Student: The target is a helicase-associated protein, possibly a single domain of it: MDNSSRFEMYKDAIIEFSKREGHCFIPAVHVEIINGKEIFLGAWVGYARQRKKKNQISKARALELESIPGWEWGPLKPGPTTDKNRNNNILKMRAAGHSLRQIADEFELSRQRIHQIVKGKNV

The starting binder is this nanobody: QVQLVESGGGLVQAGGSLRLSCAASGRTFSIEVMGWFRQAPGKERDIVAAIIIGDGKAYYADSVKGRFTISRDNAKNTVYLQMNSLKPEDTAVYYCNAQVSRGYYINGYISWGQGTQVTVSS

Modelled complex:
């Protein structure tokens, strides 16, 4: 499969995701099924966003993706997320030996808030 | 950051096998997906196989399904790509990648290895 056909396959998969979901916030783990074929769309979209950040995607291809309803290059901040998912990842990072400052920087929370979460108080 | 180091590439005759390894280090707790892309001459880098770290489920491109197997050792932060029944069409530079969460952002970032050459002669 040549480069143009490969790009069109992923673009078509993004369009199908957008039509179905009403947005293009495609998770890294997402697999789209088109005509019985598994397309690892989340991984490719992550790659495409990285190439855009590095100026490694052509203007023509960027415009094609930008024409898809709901497409955004990013960074995409989450909408309302459950504190449980965020807090679980914070606890994993702390268990791996990271400092409260490192965790606070990663999650864009205050060090005080991270301390509260790690200690289990009012989380 | 996450650092990735690939090994195991080489020259092999059609029908042969190779096993690629990719060891991850650094902030490995944030890795959501690990996998392999490949880039043949004159082509763009594209997905070969991936494994979801949370549940261990693996996905494969149609062109390698049934011939390639991705597996993971969570304790070693290492993924493997077992490549059987290799064809000349599998000739490419193989890149390990990790898709890494970035705190509360929906999109994370991708860390890449430096690549390992696989050459399949007929």
């Amino acid at each position: 499969m040549d480069n143009s056909s490969r790009f069109e396959m992923y673009k078509d998969a993004i369009i199908e995701f957008s039509k179905r979901e009403g947005h293009c916030f495609i998770p890294a783990v997402h697999v789209e099924i088109i005509n019985g074929k598994e397309i690892f769309l989340g991984a490719w979209v992550g790659y495409a966003r990285q190439r855009k950040k590095k100026n490694q995607i052509s203007k023509a291809r960027a415009l094609e993706l930008e024409s898809i309803p709901g497409w955004e290059w990013g960074p995409l901040k989450p909408g309302p997320t459950t504190d449980k998912n965020r807090n679980n990842n914070i606890l994993k990072m702390r268990a791996a030996g990271h400092s409260l400052r490192q965790i606070a920087d990663e999650f864009e929370l205050s060090r005080q808030r991270i301390h509260q979460i790690v200690k289990g108080k009012n989380v | 950051q996450v650092q990735l180091v690939e090994s195991g590439g080489g020259l092999v005759q059609a029908g042969g096998s190779l096993r690629l390894s990719c060891a991850a280090s650094g902030r490995t707790f944030s890795i959501e997906v690990m996998g392999w892309f490949r880039q043949a001459p004159g082509k763009e880098r594209d997905i070969v196989a991936a494994i979801i770290i949370g549940d261990g489920k693996a996905y494969y491109a149609d062109s390698v399904k049934g011939r390639f197997t991705i597996s993971r050792d969570n304790a070693k932060n290492t993924v493997y790509l077992q490549m059987n029944s290799l064809k000349p069409e599998d000739t490419a530079v193989y890149y390990c990648n990790a898709q890494v969460s970035r705190g509360y952002y929906i999109n994370g970032y991708i860390s890449w290895g430096q690549g390992t050459q696989v050459t399949v002669s007929s």

Tutor: Every structure and outcome here is computed, with no assay behind it.

Student: Numbering each chain sequentially, what do the binder substitutions p.Gly103Asn, p.Tyr105Arg and p.Ile110Leu do in CDR3?

Tutor: They are predicted to be harmless, but are not kept. Tyr105 rests against target Pro75 and Lys77, whereas arginine only grazes that loop. Asn103 makes little contact, and Leu110 preserves isoleucine's contacts with target Gly46, Tyr47 and Gln50.

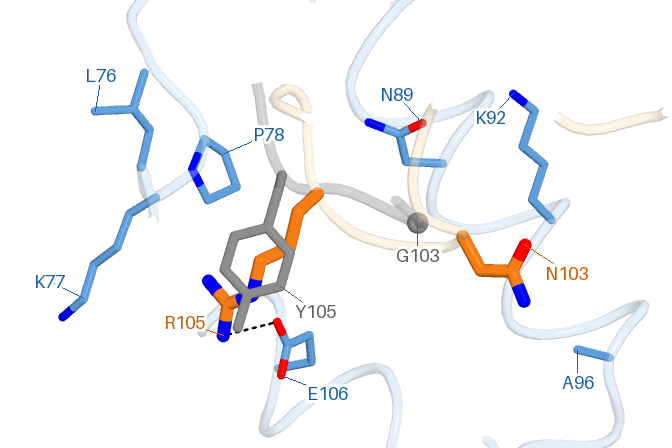
Binder p.Tyr105Arg and p.Gly103Asn near target Lys77 and Asn89, with old side chains gray, new ones orange and target residues blue. In every panel, a dashed line is a polar contact in that particular model; the text goes by what most predictions agree on, which may be fewer bonds.

Student: What about p.Ser30Leu and p.Glu32Thr in CDR1, with p.Tyr105Phe?

Tutor: Predicted affinity is lower. The binder shifts, Phe105 meets target Lys92 instead of Pro75 and Lys77, and binder Arg27 loses its salt bridge to target Glu106. Positions 30 and 32 remain marginal, and no substitution can be blamed alone.

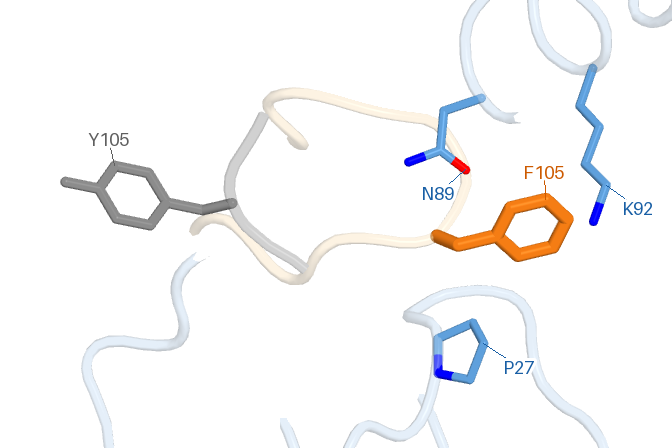
Binder p.Tyr105Phe with target Pro27, Asn89 and Lys92.

Student: And p.Tyr59Thr, p.Gln99Glu and p.Tyr105Ala?

Tutor: The modelled interface deteriorates sharply, leaving no reliable pose. Originally, Tyr59 in CDR2 covers target Val31, Glu38 and Phe40, while Gln99 in CDR3 hydrogen-bonds to target Ala43's backbone. Threonine offers less surface and glutamate cannot donate that bond, so either might contribute.

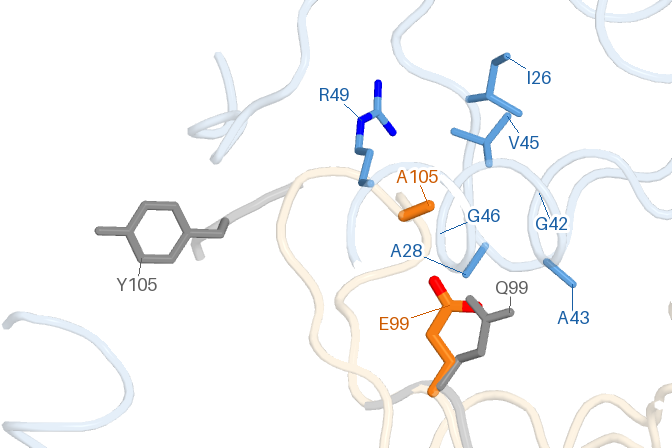
Binder p.Tyr105Ala and p.Gln99Glu laid onto the earlier pose, with target Ala28, Ala43 and Arg49.

Student: How do p.Arg27Asn, p.Tyr59Lys and p.Gly103Asn fare?

Tutor: They are predicted to be harmful. The pose is too uncertain to read new contacts, but Asn27 lacks the charge that pairs with target Glu106, and lysine may suit the hydrophobic target Val31 and Phe40 poorly.

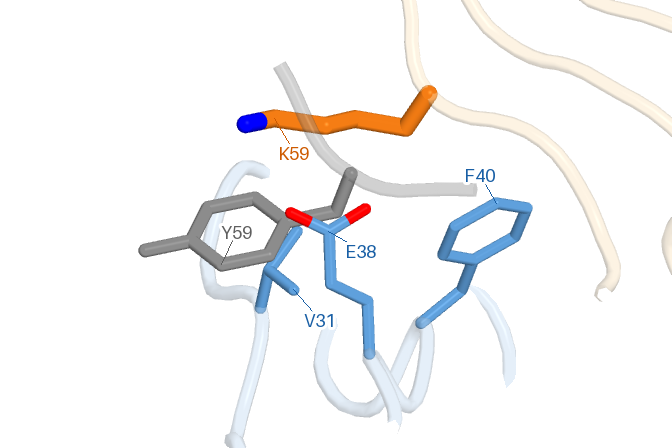
Binder p.Tyr59Lys with target Val31, Glu38 and Phe40.

Student: What happens with p.Arg27Ser, p.Tyr59Leu and p.Ile110Leu?

Tutor: Predicted affinity is about unchanged, so the starting design stays. Both leucines retain their predecessors' contacts, suggesting that hydrophobic bulk suffices at 59 here. Ser27 loses the salt bridge to target Glu106, perhaps offset by a new one between binder Lys57 and target Glu38.

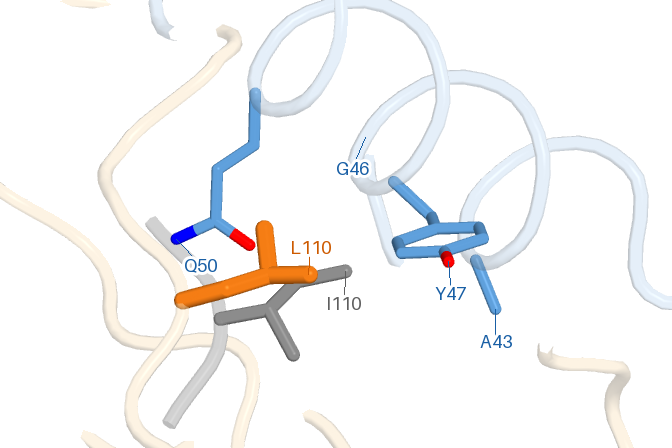
Binder p.Ile110Leu with target Gly46, Tyr47 and Gln50.

Student: And p.Val33Thr, p.Ile106Tyr and p.Ile110Leu?

Tutor: These are predicted to be tolerated, without being carried forward. Tyr106 keeps the backbone hydrogen bond with target Leu76 and trades target Lys77 and Pro78 for Phe25 and Thr82. Thr33 holds target Val29 but loses Ala28. Contacts seem mostly exchanged rather than added.

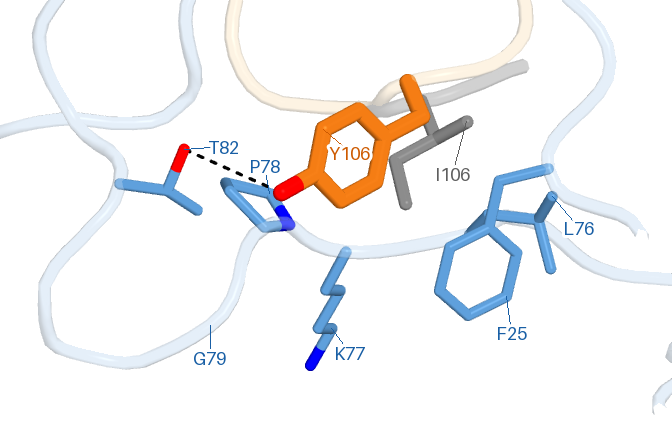
Binder p.Ile106Tyr with target Phe25, Leu76 and Thr82.

Student: What of p.Phe29Tyr, p.Tyr104Phe and p.Asn107Ser?

Tutor: The modelled interface deteriorates. Tyr29 adds a hydrogen bond to target Gln102's backbone, but Phe104 loses tyrosine's contact with target Pro78 and hydrogen bond to Glu108. The shorter Ser107 no longer presses against target Arg49 and Pro75. The CDR3 losses may outweigh the gain.

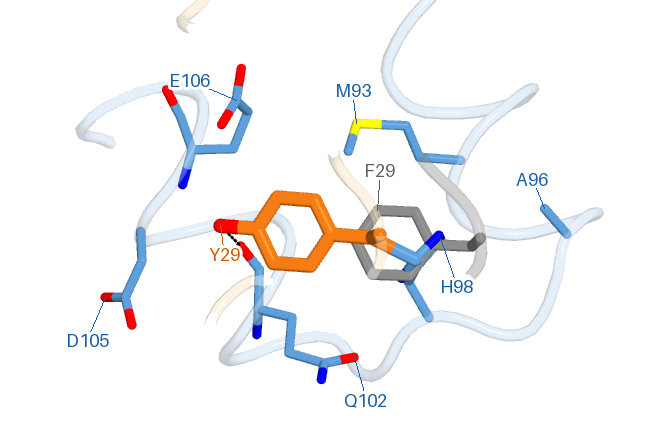
Binder p.Phe29Tyr with target Met93, His98 and Gln102.

Student: How about p.Tyr104His, p.Asn107Ile and p.Ile110Thr?

Tutor: That combination is predicted to be damaging. With no dependable pose, contacts cannot explain it, though the smaller, more polar threonine might cover target Gly46 and Tyr47 less well than isoleucine.

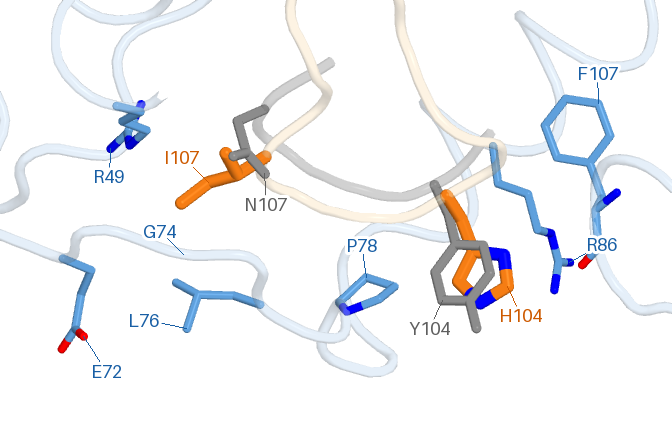
Binder p.Tyr104His and p.Asn107Ile with target Arg49, Leu76 and Pro78.

Student: And p.Tyr104Trp, p.Tyr105Gly and p.Asn107Asp?

Tutor: The modelled interface holds roughly steady, and nothing is kept. Trp104 merely brushes target Phe107 and Glu108, Gly105 loses steady contact, and Asp107 gains a hydrogen bond to target Leu76's backbone. The ring at 105 appears dispensable in this setting.

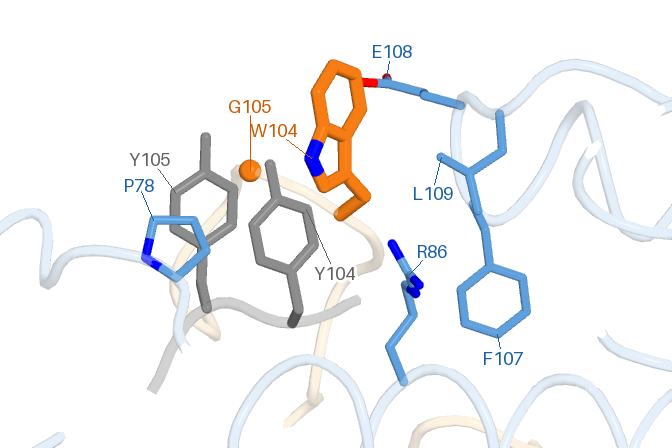
Binder p.Tyr104Trp and p.Tyr105Gly with target Pro78, Phe107 and Glu108.

Student: What comes of p.Tyr104His, p.Ile106Tyr and p.Tyr109Asp?

Tutor: Predicted affinity is higher, making this the best design so far. His104 stays on target Pro78 and hydrogen-bonds to the Gly79 backbone instead of Glu108. The broader Tyr106 lies against target Phe25, Arg49 and Leu76, its backbone now bonding to Arg49. Position 109 has no steady contact before or after. Both His104 and Tyr106 appear in earlier trials without a gain, so the credit stays with the combination.

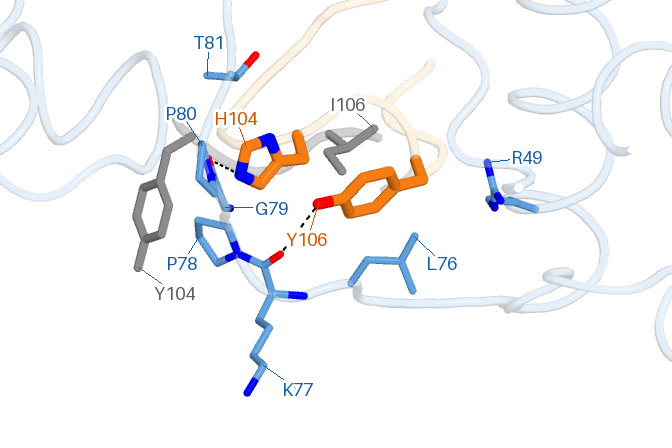
Binder p.Ile106Tyr and p.Tyr104His with target Arg49, Leu76, Pro78 and Gly79.

Student: On that design, what do p.Gly54Ser, p.Lys57Arg and p.His104Tyr do?

Tutor: The modelled interface improves greatly, and all are carried forward. In CDR2, Arg57 lies against target Val31 and Phe40, where lysine has no steady contact; its flat guanidinium group plausibly suits the aromatic ring. Ser54 makes no lasting contact, and Tyr104 keeps target Pro78 but loses the Gly79 bond. The pose also shifts, bringing binder Phe29, Glu32 and Ile47 onto target His98, Val29 and Tyr47 respectively, so arginine cannot be singled out.

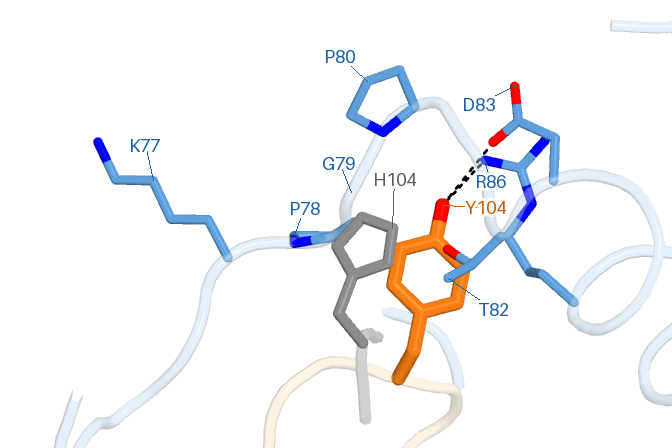
Binder p.His104Tyr with target Lys77, Pro78 and Gly79.

Student: From there, what about p.Arg27Gln, p.Val33Met and p.Asn107Ile?

Tutor: Predicted affinity is far lower. In the best design so far, Asn107 hydrogen-bonds to target Ile26's backbone, which isoleucine's side chain cannot do; it meets target Arg49 instead. Gln27 loses the salt bridge to target Glu106, and the bulkier Met33 moves from target Ala28 to Val29 and Ala43 as the binder repositions.

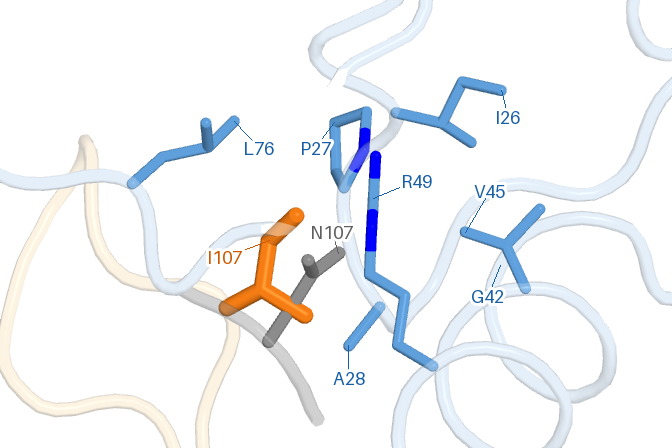
Binder p.Asn107Ile with target Ile26, Ala28 and Arg49.

Student: And p.Gln99Ala, p.Tyr104Trp and p.Ile110Phe?

Tutor: They are predicted to be very harmful. Alanine gives up glutamine's hydrogen bond to target Ala43 and its fit against Ala43, Gly46 and Tyr47. In the altered pose, Trp104 leaves target Pro78 for Glu108. Phe110 covers more of the target helix, apparently without compensating.

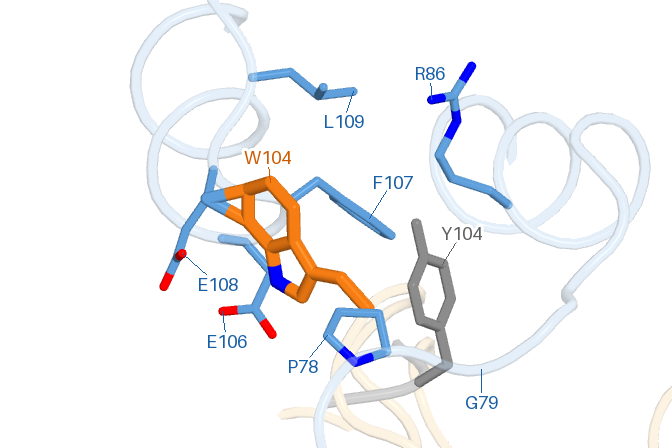
Binder p.Tyr104Trp with target Pro78, Phe107 and Glu108.

Student: What do p.Ala58Thr, p.Gln99Gly and p.Tyr104Trp give?

Tutor: The modelled interface deteriorates severely. Neither Thr58 nor Gly99 holds a contact, Trp104 only skims target Pro78 and Phe107, and the pose moves. Every trial replacing Gln99 fares much worse, suggesting it is an anchor, although none isolates it.

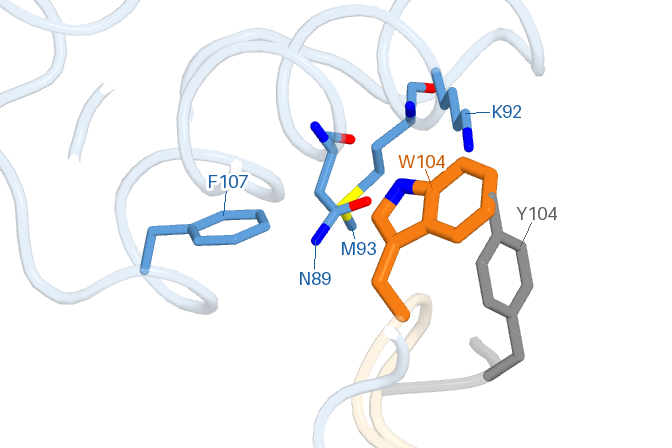
Binder p.Tyr104Trp with target Asn89, Lys92, Met93 and Phe107.

Student: How do p.Tyr59Leu, p.Arg102Asp and p.Asn107Gln fare?

Tutor: Together they are predicted to be highly damaging. Reversing the charge at 102 removes a salt bridge with target Glu108, and the longer Gln107 loses the bond to target Ile26 as the binder shifts. Leu59 still contacts target Phe40, so the CDR3 substitutions seem likelier causes.

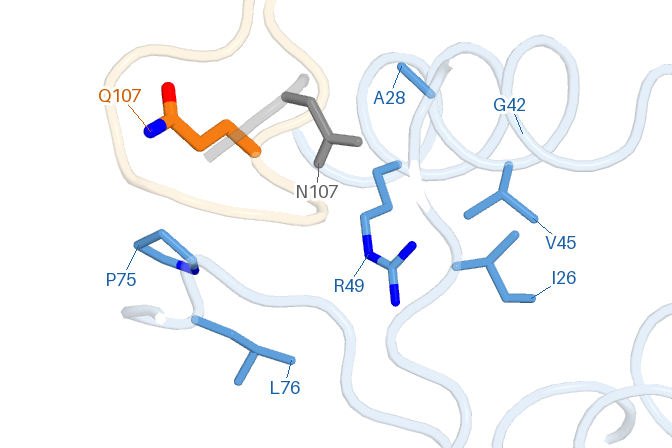
Binder p.Asn107Gln with target Ile26, Ala28 and Arg49.

Student: Which design is best overall?

Tutor: The one carrying p.Gly54Ser, p.Lys57Arg, p.Ile106Tyr and p.Tyr109Asp, with Tyr104 restored. Its pose is confidently modelled, and its predicted affinity is far higher than the starting design's: QVQLVESGGGLVQAGGSLRLSCAASGRTFSIEVMGWFRQAPGKERDIVAAIIISDGRAYYADSVKGRFTISRDNAKNTVYLQMNSLKPEDTAVYYCNAQVSRGYYYNGDISWGQGTQVTVSS

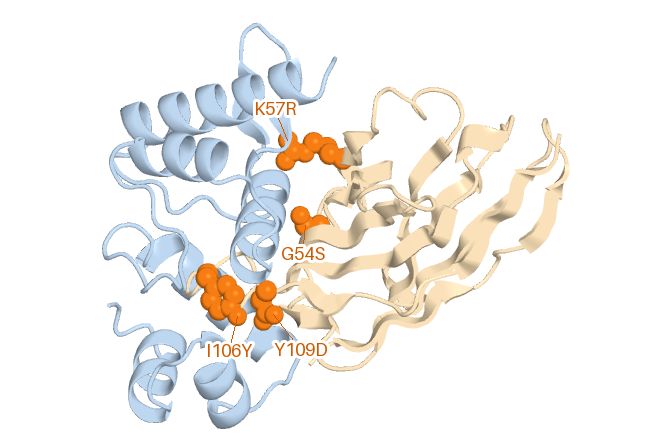
The final complex, with the target pale blue, the binder pale orange and side chains differing from the start as orange spheres.

Student: What does this target want from a binder?

Tutor: The predictions favor covering the target's helical Ala43, Gly46, Tyr47 and Gln50 with a hydrogen-bonding Gln99, an aliphatic residue at 110, and framework Phe37, Ile47 and Trp112. Target Val31 and Phe40 suit broad or hydrophobic side chains, supplied by binder Ile52, Arg57 and Tyr59.

In CDR3, they favor tyrosines at 104 and 106 against target Pro78 and Leu76, and a short amide at 107 reaching target Ile26's backbone. Binder Arg27 and Arg102 complement target Glu106 and Glu108, while binder Phe29 covers target Met93 and His98.

They disfavor combinations that replace Gln99, put threonine or lysine at 59, enlarge residue 107 or reverse the charge at 102. Since the substitutions always come in groups, each of these preferences remains an inference.